Interviewer: A methionine on a helix, with acidic residues nearby, marks this site on a DUF2750 domain-containing protein from Chitinophaga. The binder is a nanobody, numbered sequentially along its chain.

Target: MISEKEINALINQDANIRFEYTVKRIADFELVWVIEKAEKFILLGDNFGNYIFPIWPFKEFAEIFCVGEYADCRVSSIPLDEFLEVDIPHFREQGFKMSLFPLSTGKGGVVDIEMFLGVLGEELDKY

Starting nanobody: QVQLVESGGGLVQPGRSLRLSCAASGYTLSLALVAWYRQAPGKQRELVASISSGGVIYYADSVKGRFTISRDNGKNTVYLQMNSLKPEDTAVYYCNVPLEDYWGQGTQVTVSS

Co-folded model of the target and the binder:
Amino acid sequence: MISEKEINALINQDANIRFEYTVKRIADFELVWVIEKAEKFILLGDNFGNYIFPIWPFKEFAEIFCVGEYADCRVSSIPLDEFLEVDIPHFREQGFKMSLFPLSTGKGGVVDIEMFLGVLGEELDKY
Amino acid sequence: QVQLVESGGGLVQPGRSLRLSCAASGYTLSLALVAWYRQAPGKQRELVASISSGGVIYYADSVKGRFTISRDNGKNTVYLQMNSLKPEDTAVYYCNVPLEDYWGQGTQVTVSS
């Protein structure tokens, strides 16, 4: 549940800020937001043949991405424990990279899965 | 414009140490996730280590216990201390800011007797 003011503040931030925001919100709310088409998760591609799995911290941010060629995508959520236990092992096997909080208008930051898991693990351990 | 410049590479004997530096201009490394990658001839580039803006560190299994990544924000520089070097560590080492897709030119490390 985020205000329009918070939405506008975050979409104008650089990829490092959006990355850290996403990790903190995923750890806090324990939900990962994704996009689907025809009941399949959507992957992004790069010019080198890598597949990139995009995630967002809130539904509203994933919806903002769904323009142009993604306009007919649906936004859905995955519980964090299921994402980590089911999806992440599959992504490792397939060699996917990840993008946290990509924007449709520019280059999204791309990280190896292990970088994401390391930062998320540290955030989850804060108590 | 942003530049990342690696230095500290060279030819060393197995078991010896090297310290790589990645100095940035036009960009503040303390605010970024910074990574070291390496690429040996004929192989794909692989992640070696990374350090987040908050100090969270990752190491590849092949280098754990031997390599240490660190950051000196006063010098806008990230380091890779490479101890107990093995021939398998021979590669060009690249400094990278993954979330901006910034790369340095690389520095050659050769471990040979």

How does it sit?

Designer: The nanobody's L33, Y37, L47, S50 and P98 surround that methionine, M115. All structures and binding outcomes here are computed, not measured. Each step swaps nanobody residues in the reference, the best design so far.

Interviewer: What about G54Y with V56L, in CDR2?

Designer: G54 has no steady partner, while V56 lies against target G118, V119 and E122. Predicted affinity falls sharply. No reliable pose emerges, so contacts cannot say why.

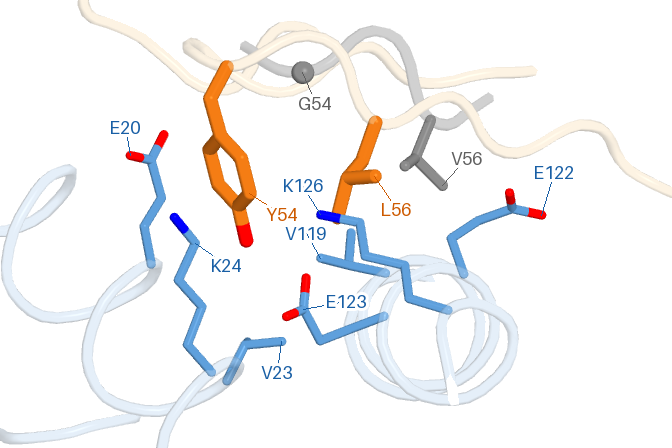
G54Y and V56L near target E20, K24, E122 and E123, with old side chains gray, new ones orange and the target blue. Here and below, any dashes link polar atoms that lie close in one sampled model; a bond that most other predictions lack is treated as absent in the text.

Interviewer: And S52I, P98Y and L99R?

Designer: S52 grazes target V119. In CDR3, P98 rests on target M115, and L99 on A15, N16, F19, G109 and V111. The trio is predicted to be very damaging. The pose is uncertain, though arginine plausibly suits that largely nonpolar patch poorly.

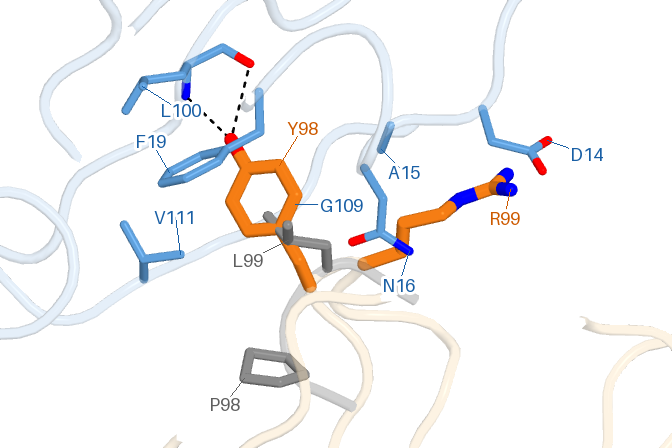
P98Y and L99R near target A15, N16, F19 and V111.

Interviewer: Y58T alone?

Designer: CDR2's Y58 leans on target E114. The swap is predicted to be tolerated, with little change, and the reference stays. Threonine keeps that contact, so the ring seems dispensable here.

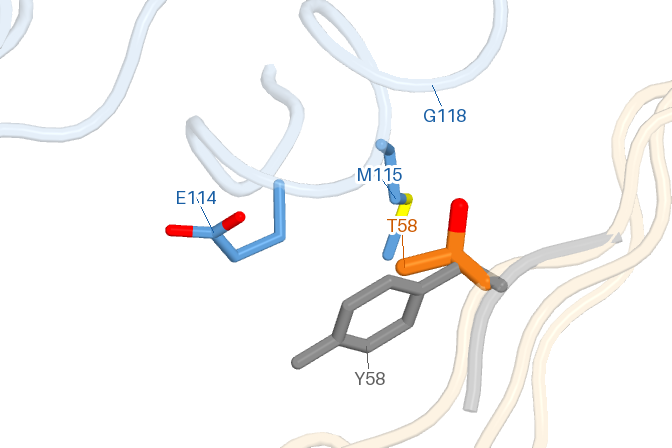
Y58T beside target E114, M115 and G118.

Interviewer: How do S53E and E100T fare?

Designer: S53 hydrogen-bonds to target E20, and CDR3's E100 sits near the like-charged target D14. This is a poorer predicted binder. T100 only brushes D14 and N16, while E53 trades the bond for likely repulsion from E20, perhaps outweighing any relief.

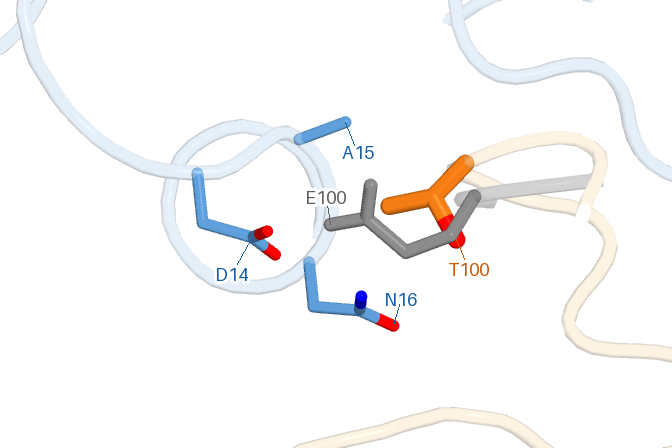
E100T beside target D14, A15 and N16.

Interviewer: What does V56T do?

Designer: Valine covers target G118, V119 and E122. Predicted affinity falls. Threonine retains only E122, suggesting that a hydroxyl packs less well here than a methyl.

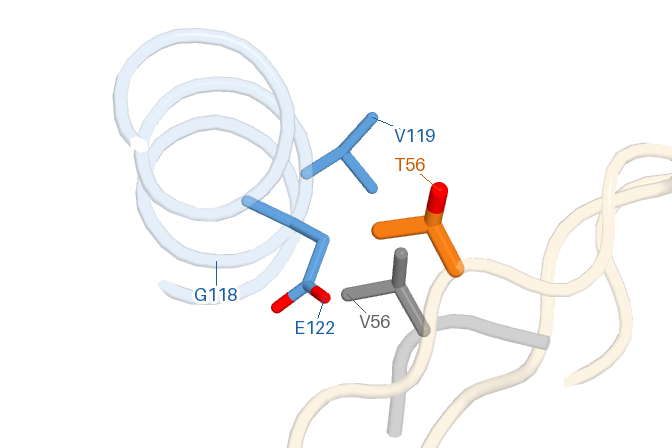
V56T facing target G118, V119 and E122.

Interviewer: Suppose G54Y and V56L come with L99I.

Designer: G54 is unengaged, V56 meets target G118, V119 and E122, and L99 fills the patch by target F19. Predicted affinity rises, making this the reference. Y54 lies against target E20 and K24 and hydrogen-bonds to E123, while L56 reaches E122, E123 and K126. I99 keeps leucine's partners except V111. Only L99I separates this from the first step, so isoleucine's shape may let the enlarged CDR2 settle, though its contacts don't show how.

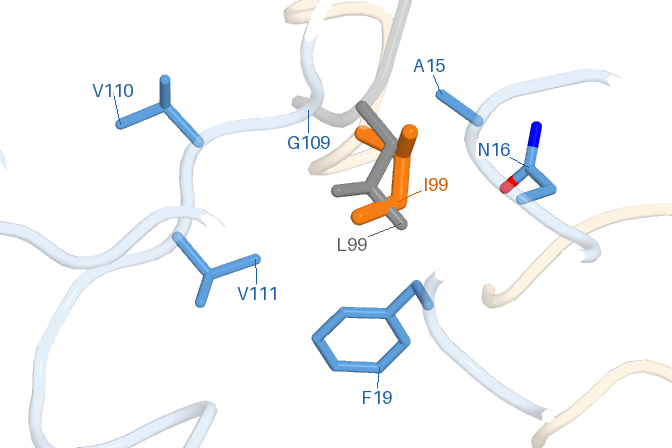
L99I among target A15, N16, F19, G109 and V111.

Interviewer: From there, S52K and I99S?

Designer: S52 skims target E20, and I99 nestles against A15, N16, F19 and G109. The result is a far poorer predicted binder, with no dependable pose. Serine may leave the patch underfilled, but lysine could also be responsible.

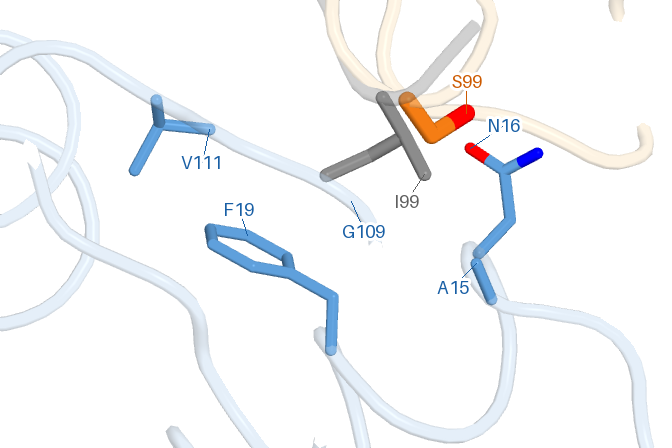
I99S overlaid on the reference pose, near target A15, N16 and F19.

Interviewer: S53R with Y58P?

Designer: S53 has two hydrogen bonds to target E20, one involving backbone, and Y58 now rests on G118 and E122. Predicted affinity falls steeply, and the placement is unresolved. Arginine may be too long, or proline may distort the nanobody's strand.

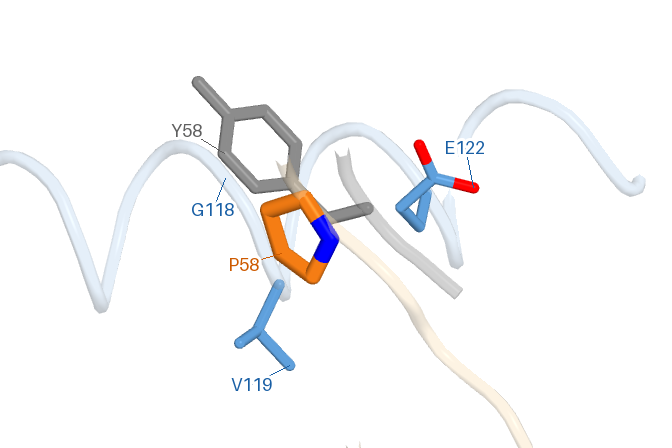
Y58P near target G118, V119 and E122.

Interviewer: Y54E and Y58K?

Designer: Y54 engages target E20, K24 and E123, while Y58 covers G118 and E122. The pair is predicted to be severely damaging. No trustworthy pose results, but a glutamate between two target glutamates would probably be repelled.

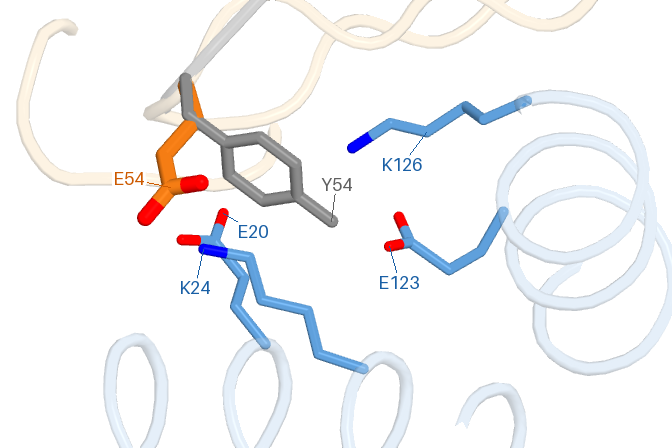
Y54E overlaid on the reference pose, near target E20, K24 and E123.

Interviewer: What happens with Y58D and I99N?

Designer: Y58 contacts target G118 and E122, and I99 the F19 patch. Predicted affinity falls a long way, without a credible pose. Acid near E122 and an amide in a greasy patch are both suspects.

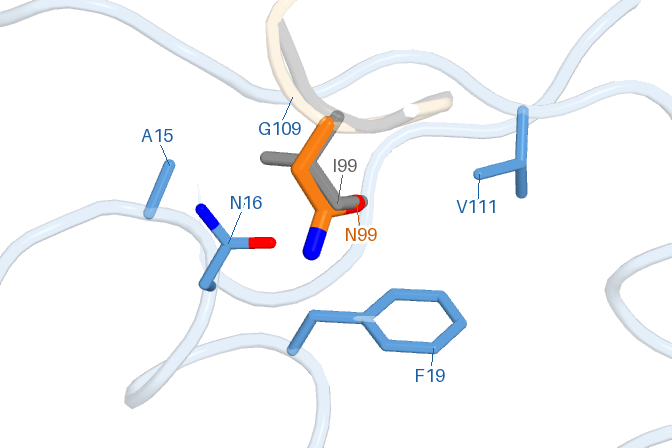
I99N overlaid on the reference pose, near target A15, N16 and F19.

Interviewer: And S50D by itself?

Designer: S50, in CDR2, touches target M115. This single swap is predicted to be highly damaging. The pose is uncertain, but burying a charge against methionine is probably costly.

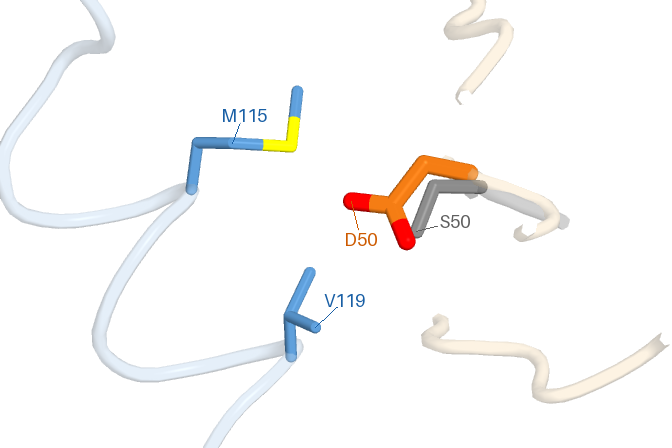
S50D beside target M115 and V119.

Interviewer: Take S50L, S53N and I99F together.

Designer: The old residues meet target M115, E20 and the F19 patch, respectively. They give way to a much poorer predicted binder. L50 adds target V119 and F99 adds V111, but N53 loses the E20 bonds, and nanobody L33 leaves M115 and V119. The extra bulk may unseat the interface.

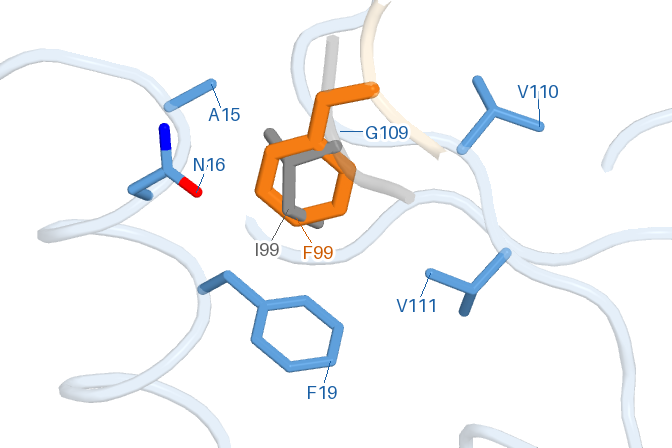
I99F among target A15, N16, F19, G109 and V111.

Interviewer: L56T with I99L?

Designer: L56 spans target E122, E123 and K126, and I99 sits by F19. Predicted affinity falls heavily. L99 regains target V111, but T56 holds only E122, and Y54 slips off K24. That fits the earlier results at both positions, without apportioning blame.

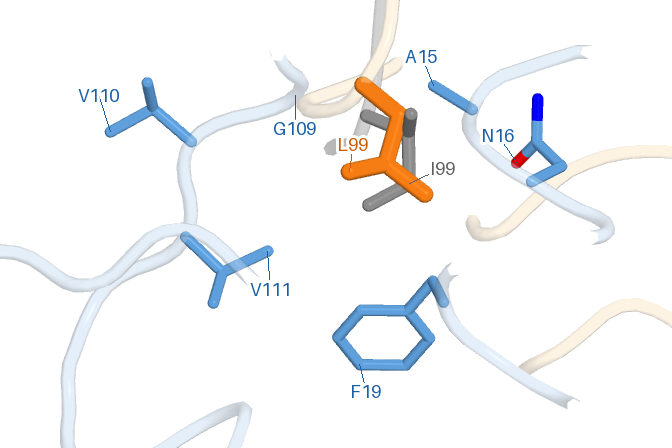
I99L near target A15, N16, F19 and V111.

Interviewer: How about L56M and Y58V?

Designer: L56 lies along target E122, E123 and K126, with Y58 on G118 and E122. This is a markedly poorer predicted binder. M56 adds target V119, and V58 meets G118 and V119. However, nanobody L33 loses V119 and P98 loses M115, so central packing may loosen.

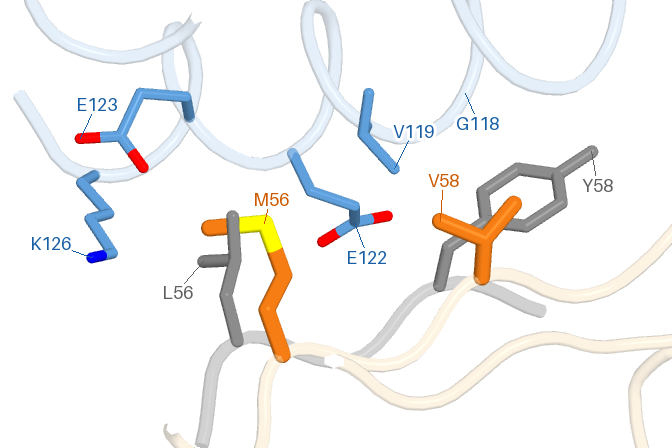
L56M and Y58V facing target G118, V119, E122, E123 and K126.

Interviewer: And S52T?

Designer: Serine makes only glancing contact with target E20. The swap is predicted to be advantageous and joins the reference. Threonine just grazes E20 and V119, but Y54 now packs against target E123, and L33 regains a backbone bond to N16 while losing V119. The benefit may be indirect.

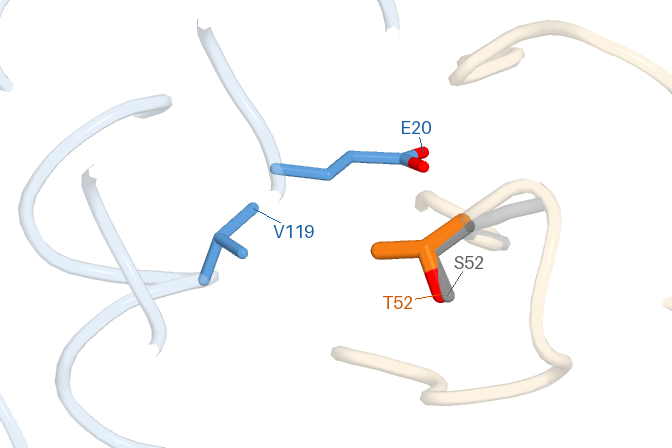
S52T beside target E20 and V119.

Interviewer: In CDR1, A32S and V34N?

Designer: A32 lightly touches target N16 and E20, while V34 has no steady target contact. Predicted affinity rises, and both carry forward. S32 settles against N16, and framework Y37 gains packing with target D112. N34 finds no steady partner either, and the two swaps' contributions cannot be separated.

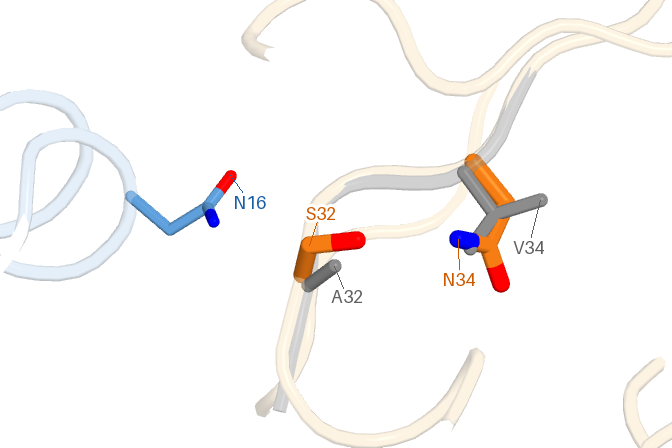
A32S and V34N, with target N16.

Interviewer: What about S32V and S53N?

Designer: S32 rests on target N16, and S53 bonds twice to E20. Predicted affinity falls substantially. V32 still meets N16, and N53 keeps a bond to E20, though not the backbone one. Both positions may be short of room, but the contacts only partly explain the drop.

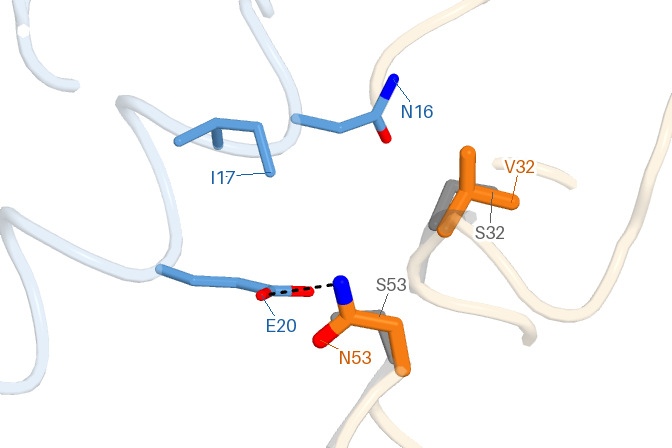
S32V and S53N near target N16, I17 and E20.

Interviewer: Which design comes out best?

Designer: The one carrying A32S, V34N, S52T, G54Y, V56L and L99I. It is a far better predicted binder than the start, with a confidently modelled interface.

Its sequence: QVQLVESGGGLVQPGRSLRLSCAASGYTLSLSLNAWYRQAPGKQRELVASITSYGLIYYADSVKGRFTISRDNGKNTVYLQMNSLKPEDTAVYYCNVPIEDYWGQGTQVTVSS

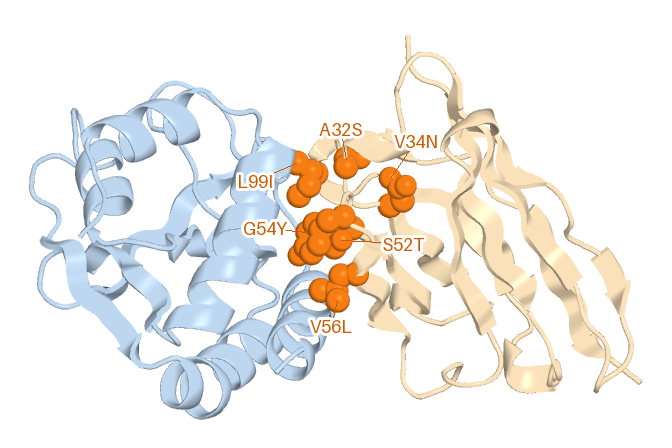
The whole complex, with the target pale blue, the nanobody pale orange and changed side chains as orange spheres.

Interviewer: So what does this target want?

Designer: The predictions favor surrounding target M115 with the nanobody's L33, Y37, L47, P98 and a small, uncharged residue at 50. They favor isoleucine at 99 against the F19 patch, combined with tyrosine at 54 bridging target E20, K24 and E123, and leucine at 56 along E122 to K126. Small hydroxyl side chains suit 32, 52 and 53, with S53 bonding to target E20.

They disfavor aspartate at 50 and threonine at 56. On weaker evidence, from combined swaps, avoid acids facing the target's glutamates, larger residues at 53, and polar or bulky ones at 99. Judge swaps in combination, since the same CDR2 pair fares very differently with leucine or isoleucine at 99.